Client: What is the target, and where does the binder sit?

Consultant: The target is PhoU, an accessory protein of the phosphate-specific transport system in Bacillales. The site is a helical surface with both nonpolar and charged side chains. Every structure and binding effect we discuss is computed, not measured.

Client: Here is the target sequence: MVMRELFDKELKSLHDKLIHMSQLSIQRLSDSVDALADHDVTLANEIKEKDVEINKLEEEINDAVILTIARQQPVATDLRRLMVLVKIAGDMERVGDYAVNIAKETERIGSQQHLKQLPMIQQMKDKVVSILRLTLDAFVAEDVEQAQHIAKLDDEIDTMYGQLIRDLLGSGVEQPEQLPQITQLAFICRYLERSADHATNMAEQLLYLRNGKHVDLN

The starting minibinder has 65 residues: SAEDERRRRIAERTEEVLRNGARDADSENGRRALEEIIEEIQQAPPADISPEIIRLIYSFFLNVR

What happens with histidine in place of its Asn20 and isoleucine in place of Ser50?

Consultant: The modelled interface improves, and this design becomes the reference, the best so far, on which new substitutions are made and judged. Ser50, in helix 3, has no lasting contact, whereas isoleucine rests against the target's Pro176. Neither residue at position 20, in helix 1, engages PhoU. The added nonpolar contact is the likelier cause, though the substitutions come together.

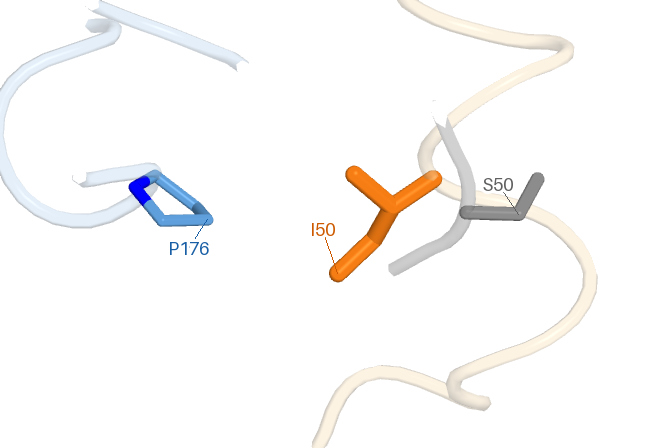
Isoleucine in place of Ser50, with the old side chain gray, the new one orange and the target's Pro176 blue. Dashes in these pictures mark polar contacts in a single prediction; the discussion ignores those that don't recur across predictions.

Client: What about tryptophan in place of Asp24 and isoleucine in place of Phe61?

Consultant: Predicted binding is far worse, and the binder cannot be placed reliably. In the reference, Phe61 of helix 3 nestles among the target's Ile165, Ala186, Phe187 and Arg190, while Asp24 of helix 1 only grazes PhoU. Isoleucine may fill the ring's space poorly, but the bulky tryptophan could also be responsible.

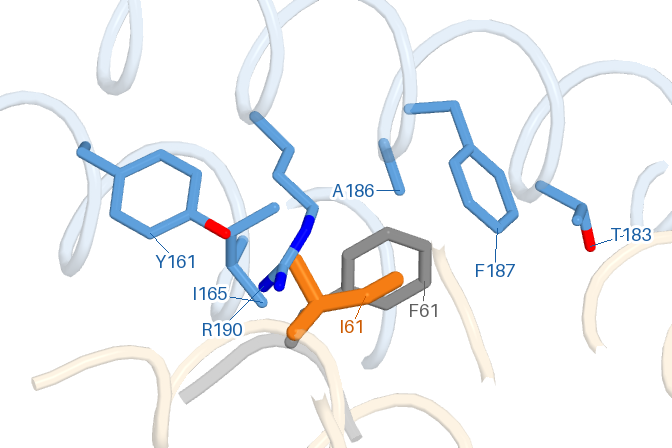
Isoleucine in place of Phe61, with target residues including Ile165, Ala186, Phe187 and Arg190.

Client: And glutamate in place of Asp24, with histidine in place of Arg31?

Consultant: This design is predicted to bind worse. Arg31, in helix 2, forms a salt bridge with the target's Glu105. Histidine instead hydrogen-bonds to PhoU's Glu105, Arg108 and Tyr191, which may not make up for the lost charge pair. Glu24 finds no stable partner.

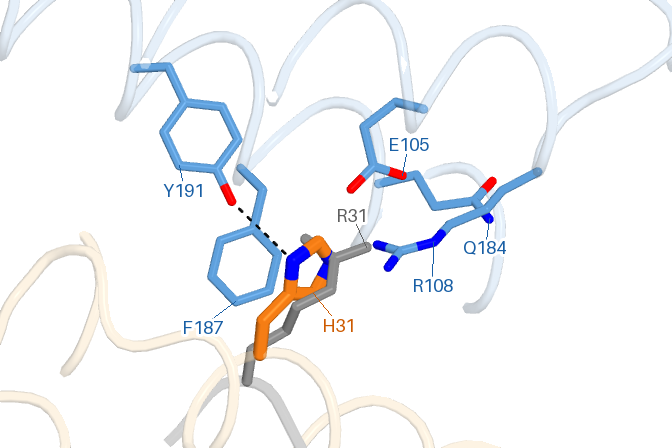
Histidine in place of Arg31, near the target's Glu105, Arg108, Phe187 and Tyr191.

Client: How about glutamine in place of Phe60 and tryptophan in place of Phe61?

Consultant: The modelled interface deteriorates sharply, leaving no trustworthy arrangement to inspect. Both phenylalanines lie against the target's Phe187 and Arg190 in the reference. Making one polar and enlarging the other plausibly spoils a close fit, though their effects cannot be separated.

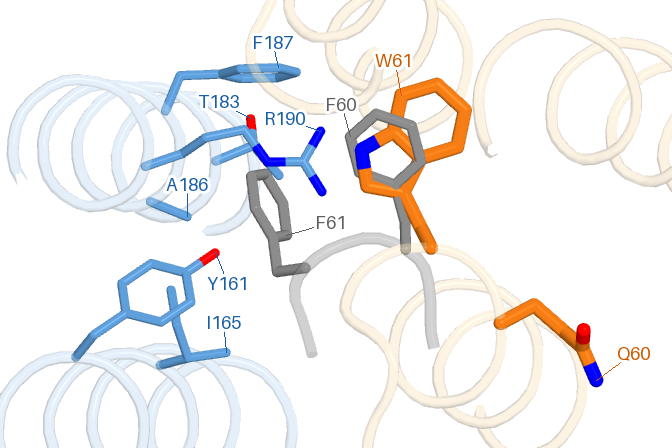
Glutamine in place of Phe60 and tryptophan in place of Phe61, laid onto the reference pose near the target's Ile165, Phe187 and Arg190.

Client: What does alanine in place of Asp24 do, again with histidine in place of Arg31?

Consultant: The pair is predicted to bind worse. His31 still touches the target's Phe187 but lacks the bridge to Glu105, and Ala24 makes no regular contact. Both histidine designs lose that bridge, suggesting it matters in this pose, yet both also remove the binder's Asp24.

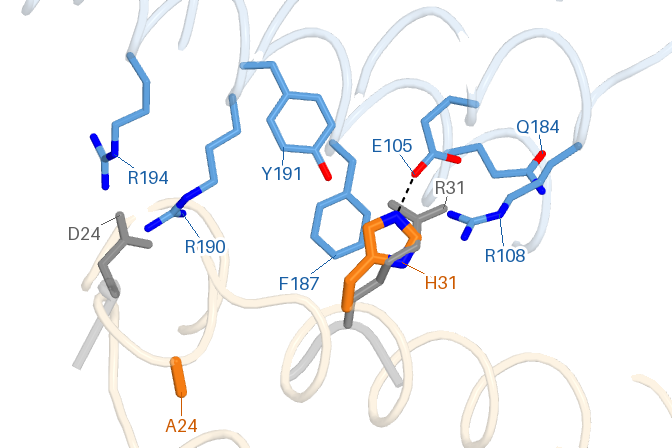
Histidine in place of Arg31 and alanine in place of Asp24, with the target's Glu105, Phe187, Arg190 and Arg194.

Client: Suppose we put lysine in place of Asp24 and leucine in place of Ile50?

Consultant: The modelled interface deteriorates. Leucine keeps the contact with the target's Pro176, while lysine settles on no partner. Because Asp24 lies near PhoU's Arg190 and Arg194, reversing its charge may be unfavorable, but the contacts give no clear explanation.

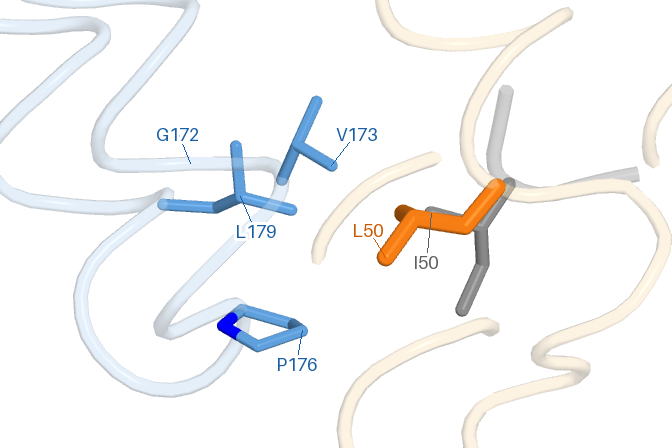
Leucine in place of Ile50, beside the target's Gly172, Val173, Pro176 and Leu179.

Client: What comes of leucine in place of both Ile57 and Tyr58?

Consultant: This design is predicted to bind far better and becomes the reference. These helix 3 positions keep their target partners, Leu169 for both and Arg166 for position 58. Elsewhere, the binder's Glu28 gains a salt bridge with the target's Lys104. Leucine favors helices and may fit this surface more comfortably, though the contacts hardly account for so large a gain.

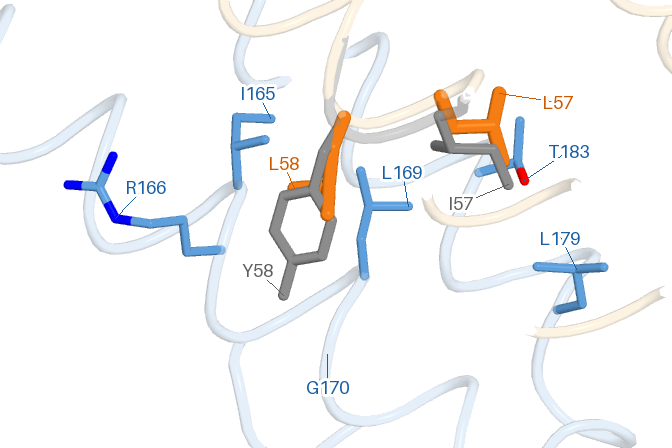
Leucine in place of Ile57 and Tyr58, with target residues including Arg166, Leu169 and Leu179.

Client: And leucine in place of Glu35, with arginine in place of Glu36?

Consultant: Predicted binding gets worse. In helix 2, position 35 trades a salt bridge with the target's Arg108 for packing against Pro180, Thr183 and Gln184 of PhoU. Position 36 stays out of contact, and the binder's Glu28 loses its bridge. The extra packing seemingly fails to repay the lost charge pairs.

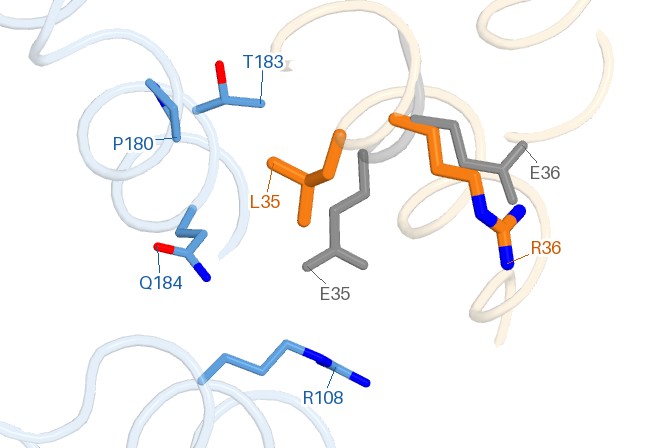
Leucine in place of Glu35 and arginine in place of Glu36, with the target's Arg108, Pro180, Thr183 and Gln184.

Client: How does histidine in place of Asp26 fare alongside valine in place of Ile38?

Consultant: The modelled interface deteriorates greatly. Asp26, in a loop, only brushes PhoU, while histidine hydrogen-bonds to the target's Arg190 and Arg194. In helix 2, the shorter valine retains the target's Leu179 and Pro180 but loses Thr183. Removing a negative charge near arginines, thinning the packing, or both could outweigh the new bonds.

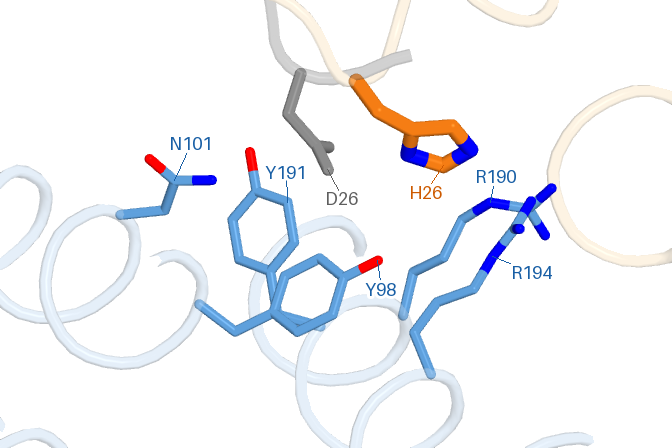
Histidine in place of Asp26, near the target's Tyr98, Arg190 and Arg194.

Client: What about leucine in place of Gln42 and alanine in place of Phe60?

Consultant: That design is predicted to bind worse. Gln42, in helix 2, hydrogen-bonds to the backbone of the target's Pro176; leucine packs there but its side chain cannot make that bond. Alanine gives up most of Phe60's contact with PhoU's Phe187 and Arg190. Either loss could matter.

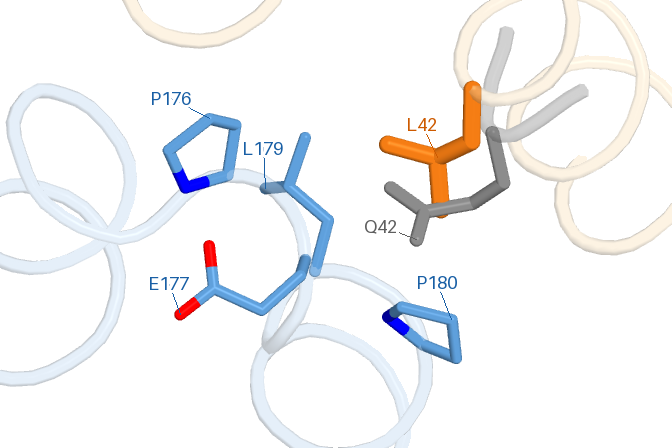
Leucine in place of Gln42, beside the target's Pro176, Glu177, Leu179 and Pro180.

Client: And lysine in place of Glu35, with leucine in place of Ile53?

Consultant: Here the modelled interface deteriorates. Lysine forfeits the salt bridge with the target's Arg108, while position 53, in helix 3, just skims the target's Leu179 either way. Both designs lacking Glu35 fall behind, which suggests its charge is useful, although neither isolates it.

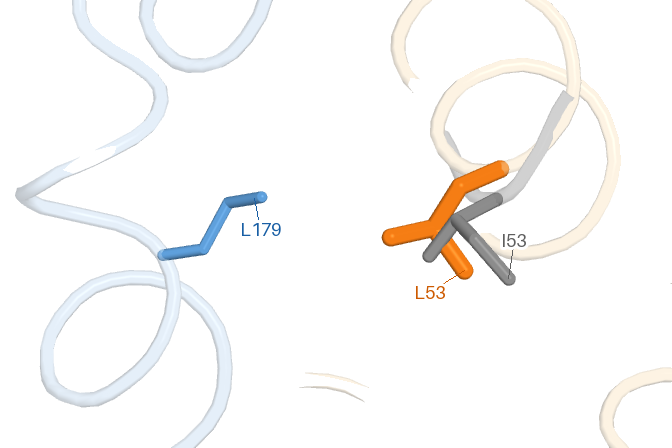
Leucine in place of Ile53, with the target's Leu179.

Client: What happens with alanine in place of Arg13, isoleucine in place of Glu15 and leucine in place of Ile53?

Consultant: The modelled interface improves greatly, so all three carry into the new reference. The binder shifts, and in helix 1 Ala13 meets the target's Pro180, where arginine has no steady contact. The binder's Ile10 reaches the target's Pro176 and Glu177, and its Arg6 bridges to that same glutamate, while its Glu28 and Arg31 lose their bridges. Position 15 remains out of contact and position 53 marginal. A small residue at 13 may let helix 1 approach, but that is an inference from a combined change.

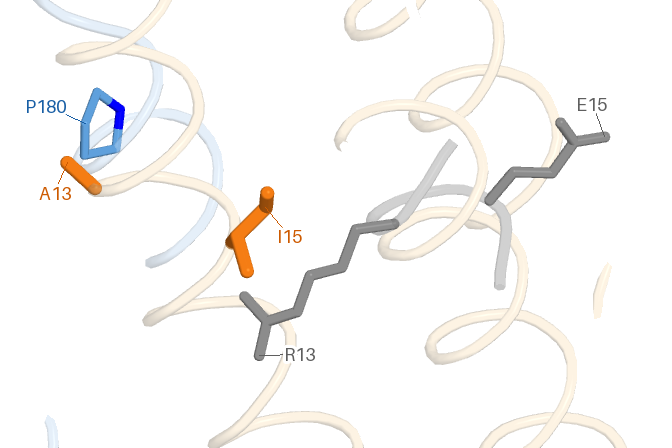
Alanine in place of Arg13 and isoleucine in place of Glu15, with the target's Pro180 and the old binder laid onto the new pose.

Client: How about leucine in place of Ile50 and threonine in place of Arg65?

Consultant: Predicted binding is about the same, so the reference stays. Leucine touches the target's Pro176 and Leu179 more lightly. At the binder's tail, threonine loses Arg65's salt bridges with PhoU's Glu193 and Asp197, along with its backbone hydrogen bonds. Such contacts at a chain end may be too mobile to contribute much.

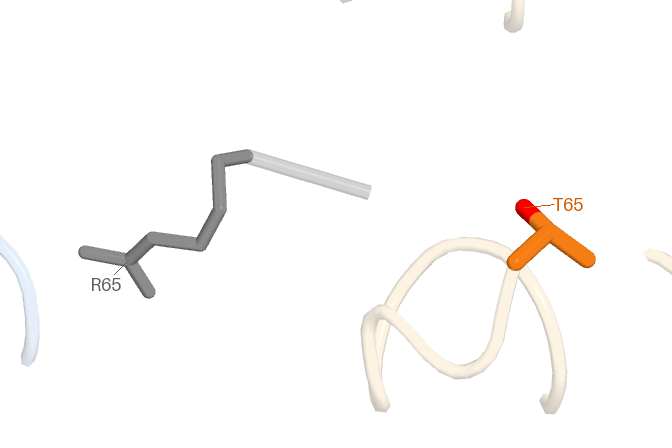
Threonine in place of Arg65, with the old binder laid onto the new pose and no target residue near enough to draw.

Client: And arginine in place of His20, with isoleucine in place of Leu57?

Consultant: The modelled interface holds steady, and neither is kept. Arginine gains a bridge to the target's Glu105 but sits beside the like-charged Arg108, so the effects may cancel. Either side chain at 57 contacts the target's Leu169, hinting that the earlier double-leucine gain owes more to position 58.

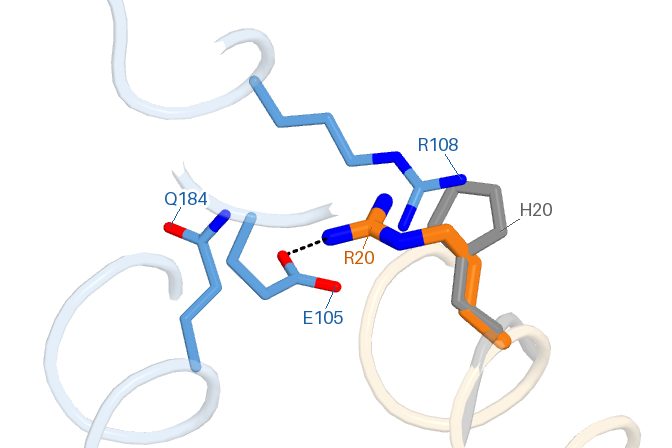
Arginine in place of His20, near the target's Glu105, Arg108 and Gln184.

Client: What of asparagine in place of His20 and glutamate in place of Ser59?

Consultant: This design is predicted to bind about as well as the reference, which stands. Asparagine leans on the target's Arg108 as histidine does, and position 59, in helix 3, has no partner before or after. Some polar contacts at the binder's tail disappear, again with little apparent cost.

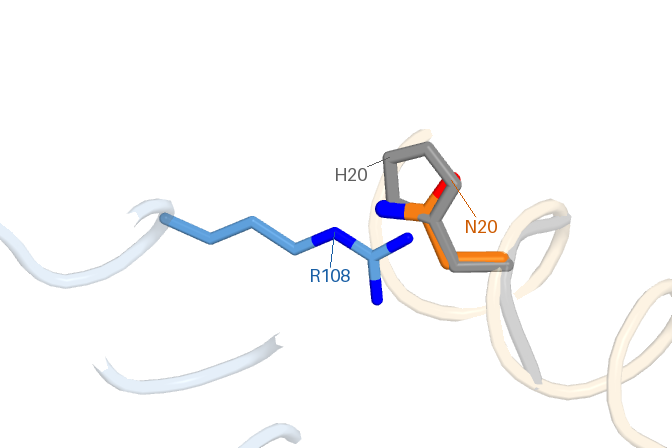
Asparagine in place of His20, beside the target's Arg108.

Client: Suppose we use isoleucine in place of Leu34 and aspartate in place of Arg65?

Consultant: Little changes in predicted binding, and the reference is retained. Position 34, in helix 2, meets the target's Phe187 with either side chain. Aspartate loses Arg65's contacts, further suggesting that they are dispensable, although the binder's Phe60 gains contact with that same Phe187 and might compensate.

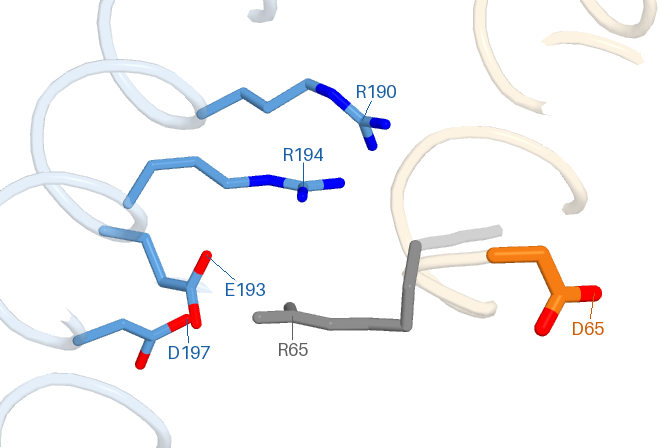
Aspartate in place of Arg65, with the target's Arg190, Glu193, Arg194 and Asp197.

Client: And methionine in place of Leu18, with threonine in place of Ile50?

Consultant: The design is predicted to bind far worse. Leu18, in helix 1, rests on the target's Phe187, and Ile50 on the target's Pro176 and Leu179. Neither replacement holds a contact, the binder shifts, and its Ile54 leaves PhoU's Gly172 and Val173. One or both original side chains probably anchor the pose better than flexible methionine or small, polar threonine can.

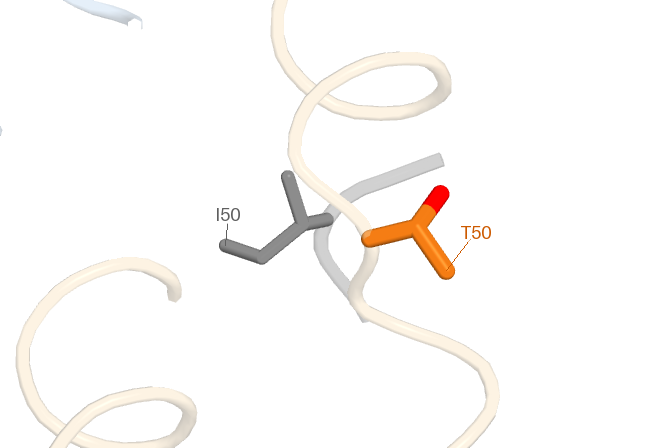
Threonine in place of Ile50, with the old binder laid onto the new pose and no target residue within drawing distance.

Client: Which design comes out best overall?

Consultant: It is the current reference, carrying Ala13, Ile15, His20, Ile50, Leu53, Leu57 and Leu58. It is predicted to bind far better than the start, with a confidently modelled interface. Its sequence is: SAEDERRRRIAEATIEVLRHGARDADSENGRRALEEIIEEIQQAPPADIIPELIRLLLSFFLNVR

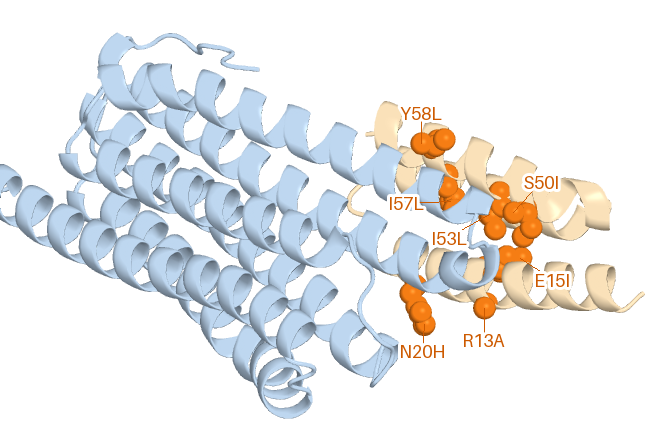
The whole final complex, with the target pale blue, the binder pale orange and side chains that differ from the start as orange spheres.

Client: So what does this target want from a binder?

Consultant: The predictions favor a close-fitting nonpolar face. On binder helix 3, that means aliphatic side chains at 50, 54, 57 and 58, covering the target from Leu169 to Leu179, and phenylalanines at 60 and 61 near the target's Arg190. On helix 1, they favor a small residue at 13 against PhoU's Pro180, with Ile10, Val17 and Leu18 extending the binder's face toward the target's Pro176 and Phe187. They also favor keeping the binder's acidic Asp24, Asp26 and Glu35, plausibly because the site is rich in positive charge.

Since the substitutions come in groups, advice on single positions is tentative. Binder positions 20, 59 and 65 look tolerant. The predictions argue against resizing Phe61, removing the ring at 60, putting a small polar residue at 50, or giving up those acidic side chains just to add contacts.